User: The target is the bacterial nucleoid-associated protein F4Y54_00580: MRRGGGGGQRGRGGAQTGQLAEAQAMLQRAQEELAAKTVEGTAGGGAVRVTMNGEQKVQAIDIEPDVVDPEDVEMLEDLVLAAIHDASERANALQADSLGALTGGLDLPGLGG

The starting design is a 70-residue minibinder: MTREEMREFFKENEEDLREILRKNKGNLKEFIRALAELIGDLGFDELDPEDRADFISMAILLMVEAAQEA

Backbone model:
Amino acid sequence: MRRGGGGGQRGRGGAQTGQLAEAQAMLQRAQEELAAKTVEGTAGGGAVRVTMNGEQKVQAIDIEPDVVDPEDVEMLEDLVLAAIHDASERANALQADSLGALTGGLDLPGLGG
Amino acid sequence: MTREEMREFFKENEEDLREILRKNKGNLKEFIRALAELIGDLGFDELDPEDRADFISMAILLMVEAAQEA
């Protein structure tokens, strides 16, 4: 939730600043949508699941009890890393989709993934 | 303890948290006990397998969050 810290404009712009404010609002909305979207990476057939947002920030990690084995911690570490990598690749695809939508409204060549 | 306070704690102690994981590799009970002492006293022996998995998931999440912010 944004409050008071986002925009500095109080509706005092003329027609010239209206286009700038519109562009800034569109960019901010795109960033907020990316941060609000999530992907899920998995490993071990779903035994470890990692939820990551479009900014590649890990939001949640869920681990099934069956893979929490004190005799095999290396497997747990490997599964967590694999799930994070899978989530990261999915977050990259999410970023590419968001960037593609942004370039559809802007003239920014070379932003393809 | 709030999630923000836990995040700050893990951020400040990232190397210690990584050493706890490394030093207790192959001994999950001792790993959980060390984490519990960092976060506060939890009755580790009273956790069933699902609660242990949830605790470890939360601890690993906080460690990963601290690493991503460093």
């Amino acid at each position: 939730m944004r409050r008071g810290g986002g925009g500095g404009q109080r509706g005092r712009g003329g027609a010239q600043t209206g286009q700038l404010a519109e562009a800034q609002a569109m960019l901010q909305r795109a960033q907020e949508e990316l941060a609000a979207k999530t992907v899920e990476g998995t490993a071990g057939g779903g035994a470890v699941r990692v939820t990551m947002n479009g900014e590649q920030k890990v939001q949640a990690i869920d681990i099934e009890p069956d893979v929490v084995d004190p005799e095999d911690v290396e497997m747990l570490e490997d599964l967590v890393l694999a799930a994070i990598h899978d989530a990261s690749e999915r977050a990259n695809a999410l970023q590419a989709d968001s960037l593609g939508a942004l370039t559809g409204g802007l003239d920014l060549p070379g932003l393809g993934g | 303890m709030t999630r923000e306070e836990m995040r700050e704690f893990f951020k400040e102690n990232e190397e210690d948290l990584r050493e706890i994981l490394r030093k207790n590799k192959g001994n999950l009970k001792e790993f959980i006990r060390a984490l519990a002492e960092l976060i506060g006293d939890l009755g580790f022996d009273e956790l069933d397998p699902e609660d242990r998995a949830d605790f470890i998931s939360m601890a690993i999440l906080l460690m990963v969050e601290a690493a991503q912010e460093a």

How does it sit?

Advisor: All structures and binding effects here are computed from modelled interfaces, not measured. The binder's third helix follows a target strand and its flanking loops. Binder Ile60, Leu61 and Val64 cover a hydrophobic patch including target Val58, Ile61 and Val80, while binder Ser57 and Gln68 hydrogen-bond to the target backbone. Binder Pro49, Glu50 and Ala53 surround target Pro65, and Leu28, on the binder's second helix, meets target Val68 and Pro70.

User: What does the binder mutation A36L do in the first round?

Advisor: A36L is predicted to be beneficial and gives the running best. Leucine brushes target Pro70 and Val73, which alanine does not reach. Along the same helix, Leu28 gains target Glu77 and Lys29 forms a salt bridge with target Glu74, so the benefit may come from how the whole helix settles.

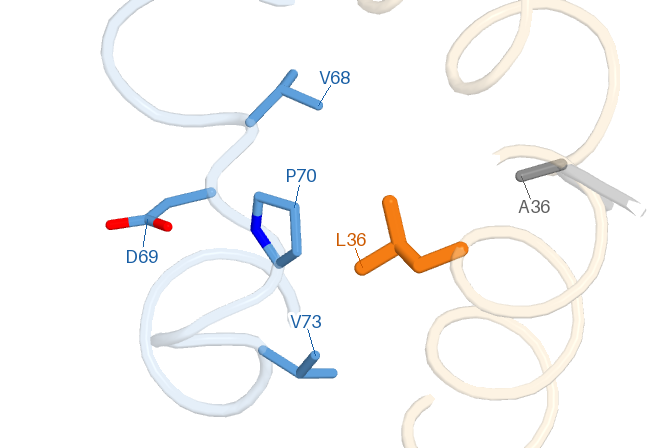
A36L near target Pro70 and Val73, with the old binder laid onto the new pose, the old side chain gray, the new orange and target residues blue. Throughout, dashed lines are the polar contacts of just the one model drawn; the text goes by what most predictions agree on, which may be fewer bonds.

User: What about E50I/R52L/A53I/L61M?

Advisor: By the model, this variant is far less likely to bind, and its placement is uncertain. In the running best, Glu50 and Ala53 rest against target Pro65. Branched isoleucines might crowd that loop, although no single mutation can be blamed.

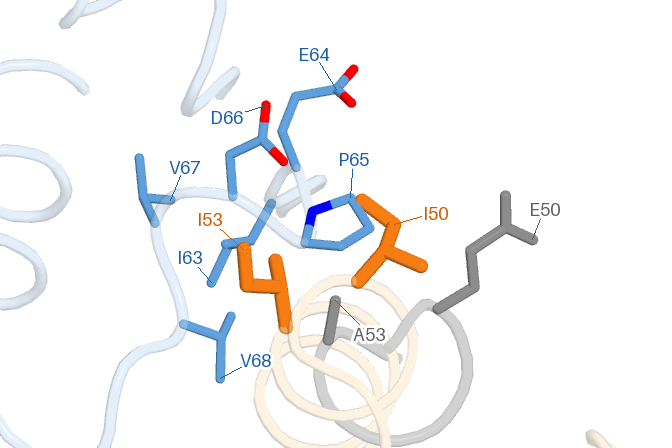
A53I/E50I laid onto the earlier pose, around target Pro65.

User: And K29I/L36T/L61I/E65D?

Advisor: The set is predicted to be strongly deleterious, leaving no reliable binding geometry. Isoleucine cannot keep binder Lys29's salt bridge to target Glu74, and reshaping binder Leu61 may spoil its fit against target Val58, Ala60 and Ile61.

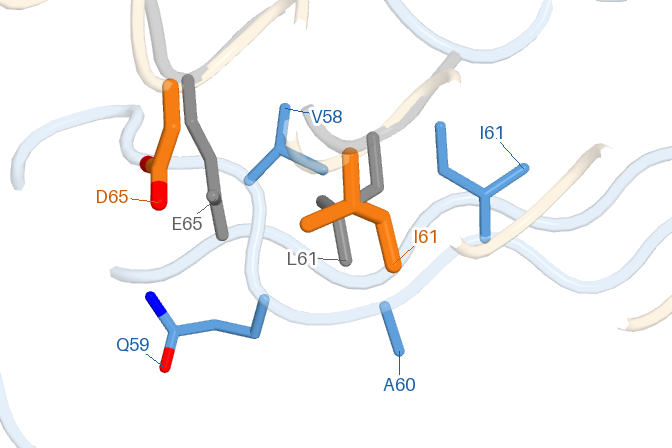
L61I/E65D beside target Val58 through Ile61.

User: How does I32V/I56L/L61E/E65D fare?

Advisor: Binding becomes much less likely in the model, which cannot place the variant reliably. L61E plausibly forces a charge onto the hydrophobic patch, while I32V shortens a side chain that lies against target Val73 and Leu76.

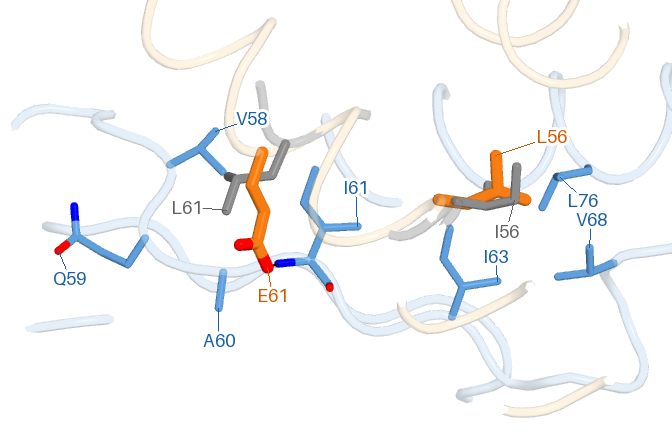
L61E/I56L with target Val58, Ile61, Ile63 and Leu76.

User: What happens with K29N/F44L/P49M/A53M?

Advisor: The prediction is strongly deleterious. With no trustworthy structure, the cause is a guess: neutral asparagine gives up the charge pair with target Glu74, and two long methionines may fit poorly around target Pro65.

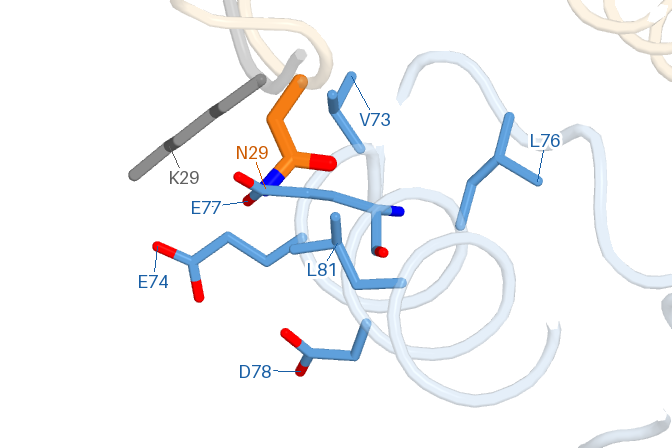
K29N laid onto the earlier pose, near target Glu74 and Glu77.

User: And L36M/A53W/I56W/L61M?

Advisor: This design is far less likely to bind, by the model, and finds no clear seat. Binder Ala53 adjoins target Pro65, and binder Ile56 grazes target Ile63, Val68 and Leu76. Two tryptophans may need more room than this region offers.

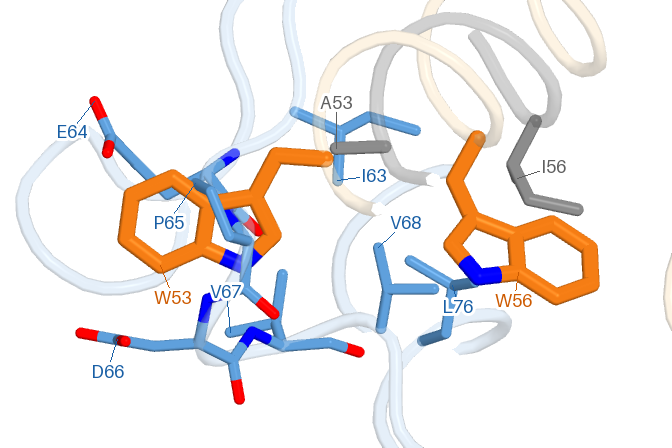
A53W/I56W laid onto the earlier pose, near target Ile63, Pro65 and Val68.

User: What does K29R/F44N/S57D/I60T do?

Advisor: It is predicted to be highly deleterious, with its contacts unresolved. Arginine preserves the positive charge, but S57D brings an acid beside target Ile63, and I60T reduces the hydrophobic surface facing target Ile61 and Val80. Burying those polar groups could be costly.

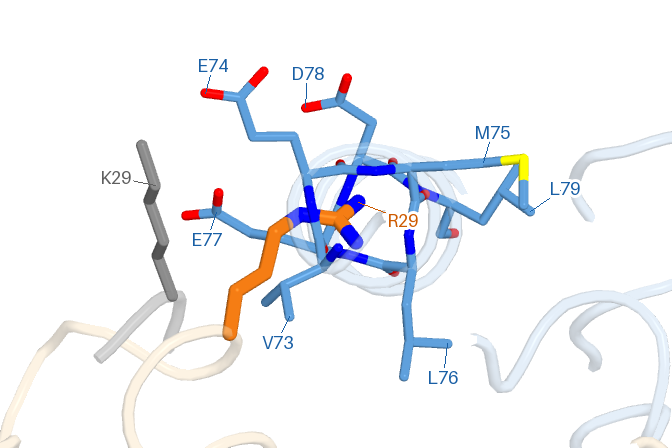
K29R laid onto the earlier pose, near target Val73, Glu74 and Glu77.

User: How about F44V/R52Q/L61F/E69R?

Advisor: This round is predicted to be roughly neutral, so the running best still carries only A36L. Binder positions 44 and 52 lose touch with target Pro70 and Val68, respectively, while binder Phe61 keeps leucine's partners and adds target Gln59. The strand seems to accept an aromatic ring, though gains and losses could be cancelling.

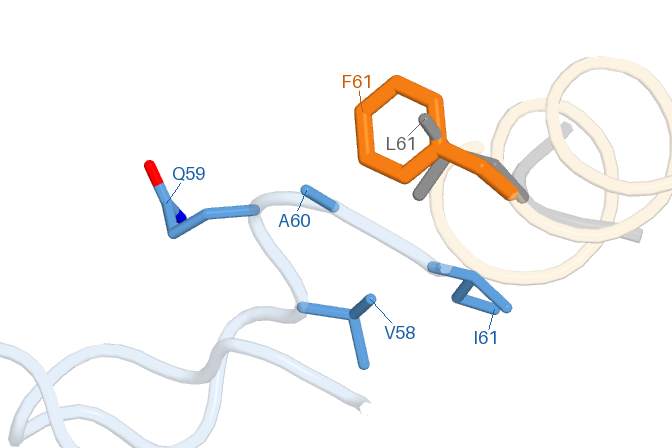
L61F beside target Val58, Gln59, Ala60 and Ile61.

User: And L28M/F44I/S57Q/Q68W?

Advisor: The model makes binding far less likely and offers no dependable arrangement. Binder Ser57 and Gln68 both hydrogen-bond to the target backbone in the running best, and larger replacements may not fit so close to it.

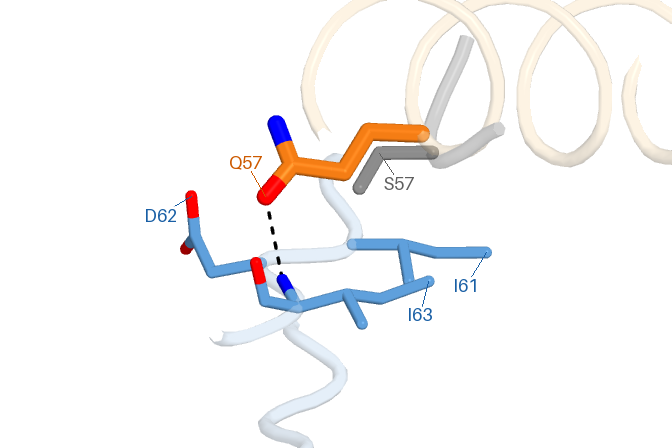
S57Q beside target Ile61, Asp62 and Ile63.

User: What comes of K29R/L36H/I39A/S57A?

Advisor: The combination is predicted to be beneficial, and all four mutations join the running best. Binder Arg29 forms salt bridges with both target Glu74 and Glu77, where lysine pairs only with the former. Binder His36 sits more fully against target Pro70, and position 39 stays off the interface. Binder Ala57 gives up the hydrogen bond to target Ile63's backbone but nestles against both that residue and target Ile61. Broader charge pairing and a small nonpolar side chain may each help, but neither is isolated.

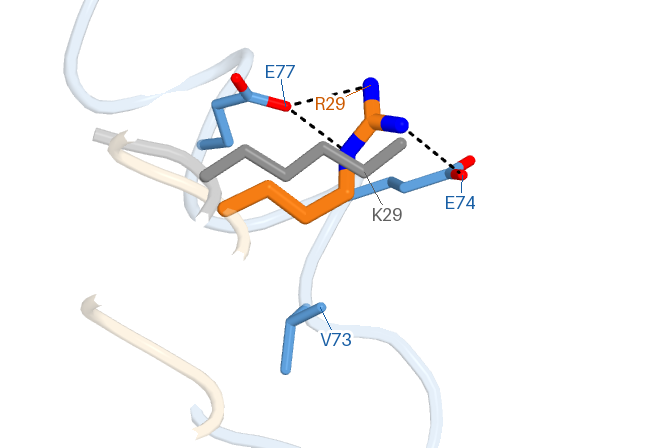
K29R with target Val73, Glu74 and Glu77.

User: What about I32F/R33Y/A53G/I56Q?

Advisor: A large deleterious effect is predicted, without a credible docking position. Phenylalanine may overfill binder Ile32's place against target Val73, Leu76 and Glu77. Glycine can also loosen the third helix, and glutamine brings polarity among hydrophobic neighbours.

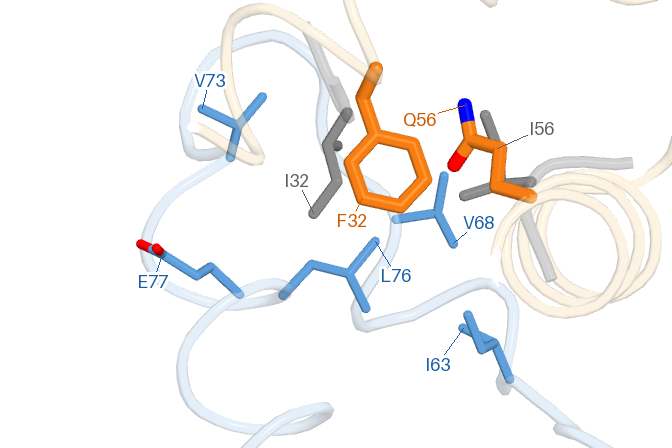
I32F/I56Q laid onto the earlier pose, near target Ile63, Val73 and Leu76.

User: And L28I alone?

Advisor: L28I makes the design less likely to bind, by the model. Binder Leu28 spans target Glu77, Val80 and Leu81, whereas isoleucine retains only Leu81. Binder Arg29 also loses its packing against target Glu74. Since both isomers are hydrophobic, shape appears to matter here.

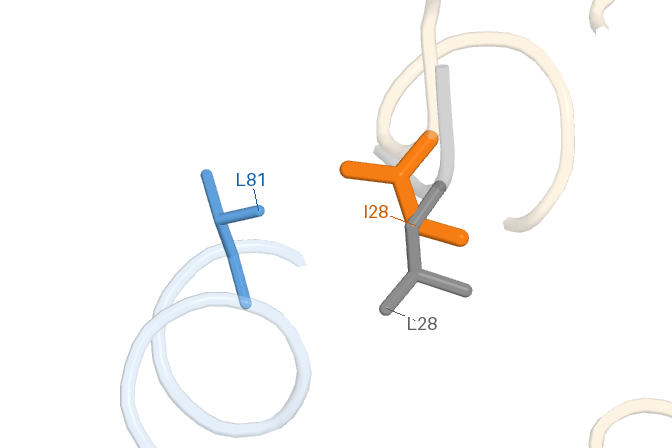
L28I near target Leu81, with the old binder laid onto the new pose.

User: How does L28I/E50D/A53M/V64E do?

Advisor: It is predicted to be severely deleterious, and the complex is poorly defined. Beyond the unfavorable L28I, V64E puts a charge where valine meets target Val58, and A53M may crowd target Pro65.

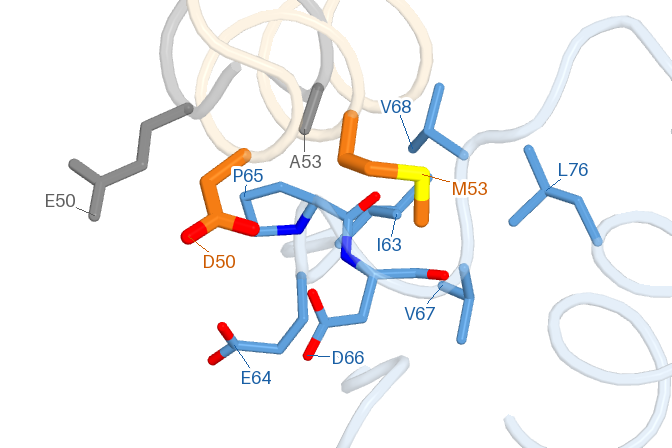
A53M/E50D laid onto the earlier pose, around target Pro65.

User: And E50T/I56L/I60N/Q68H?

Advisor: Modelled binding is much less likely, with no settled orientation. As with I60T, a polar residue replaces the isoleucine facing target Ile61 and Val80. Histidine may also miss binder Gln68's hydrogen bonds to the backbone of target Gln56 and Val58.

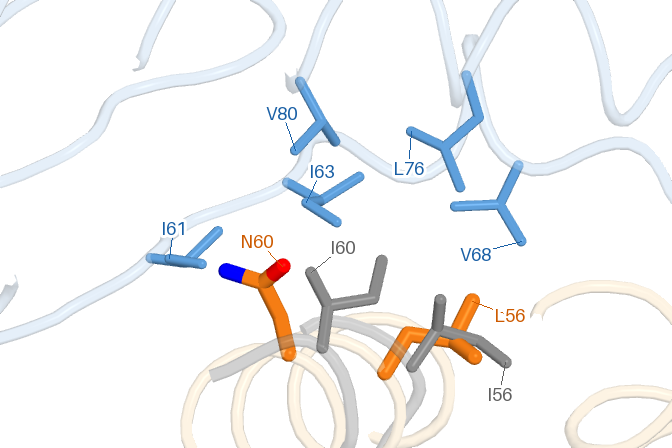
I60N/I56L laid onto the earlier pose, near target Ile61, Leu76 and Val80.

User: What does E30G do?

Advisor: E30G is predicted to be deleterious. Neither residue has a lasting contact with the target, yet binder Leu28 loses target Leu81, and target Glu77 loses its salt bridge to binder Arg29 and its contact with binder Ile32. Glycine may act indirectly by making the second helix more flexible.

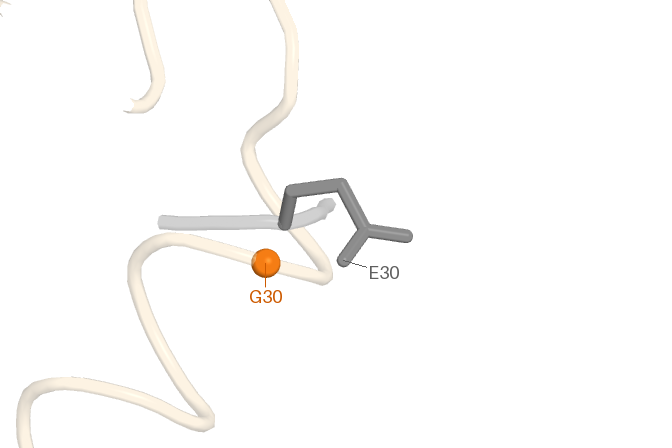
E30G, with no target residue near enough to draw.

User: How about L28I/R29M/P49E/E50P?

Advisor: This variant is far less likely to bind, by the model. Binder Met29 keeps target Val73 but loses the salt bridges, binder Ile28 reaches only target Glu77, and binder Ile32 loses its partners. Binder Pro50 still meets target Pro65, though binder Glu49 only skims it. The losses suggest a disengaging second helix.

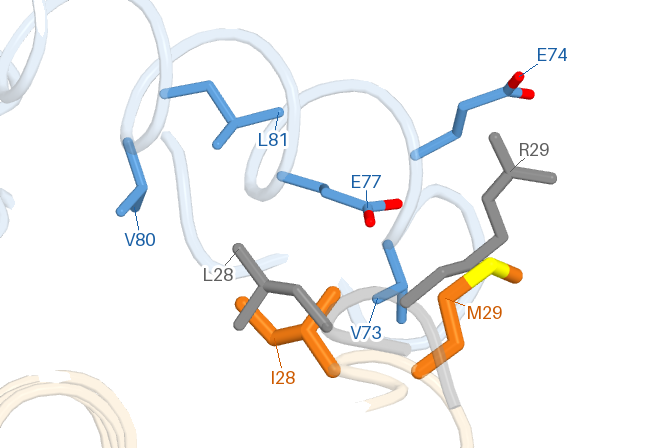
R29M/L28I with target Val73, Glu74, Glu77, Val80 and Leu81.

User: And F44G/M63F/E65Q/Q68E?

Advisor: These mutations are predicted to be beneficial together and enter the running best. Binder Gln65 hydrogen-bonds to target Val58's backbone, where glutamate makes only a glancing contact. Binder Glu68 keeps a bond to that backbone and lies against target Lys57, but loses the bond to target Gln56. Binder His36 gains target Val68, and binder Val64 gains target Ile84. Binder positions 44 and 63 have no persistent contact before or after, so contacts cannot explain any part they play.

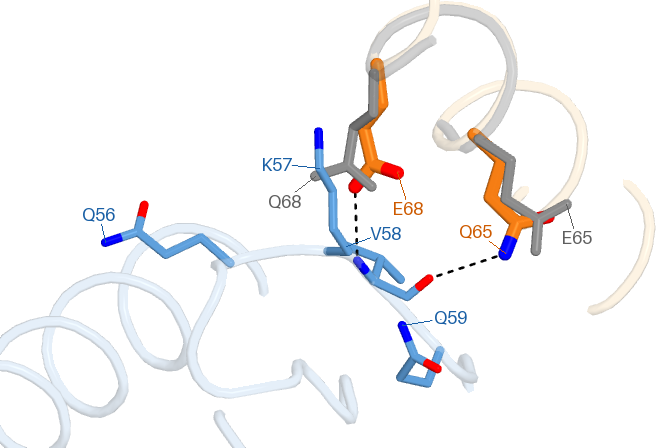
Q68E/E65Q beside target Gln56, Lys57, Val58 and Gln59.

User: Which design is best overall?

Advisor: The one carrying K29R/A36H/I39A/F44G/S57A/M63F/E65Q/Q68E, which has a confidently predicted interface and is far more likely to bind than the start, by the model: MTREEMREFFKENEEDLREILRKNKGNLREFIRALHELAGDLGGDELDPEDRADFIAMAILLFVQAAEEA

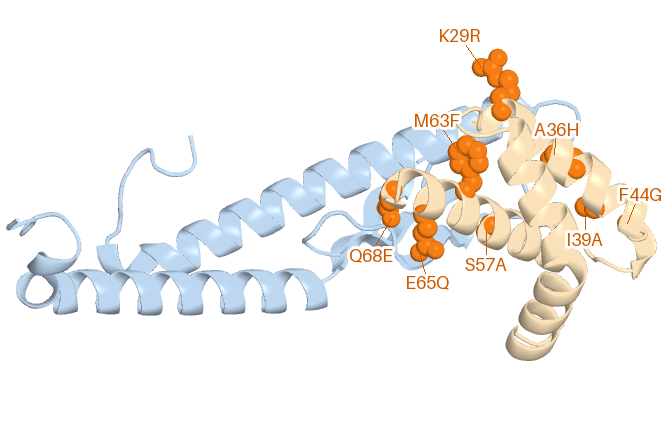
The final complex, with the target pale blue, the binder pale orange and side chains that differ from the start as orange spheres.

User: What does this target want from a binder?

Advisor: The predictions favor two helices sharing a hydrophobic face. On the binder's second helix, that means leucine at 28, isoleucine at 32 and histidine at 36, with Arg29 and Arg33 pairing with the target's glutamates. On its third, they favor small residues at 53 and 57, hydrophobic ones at 60, 61 and 64, and partners for the target backbone at 65 and 68.

They disfavor isoleucine at binder position 28 and glycine at 30. Less certainly, because these changes come in groups, they argue against bulk at 53 or 57, polarity at 60, 61 or 64, and losing the positive charge at 29.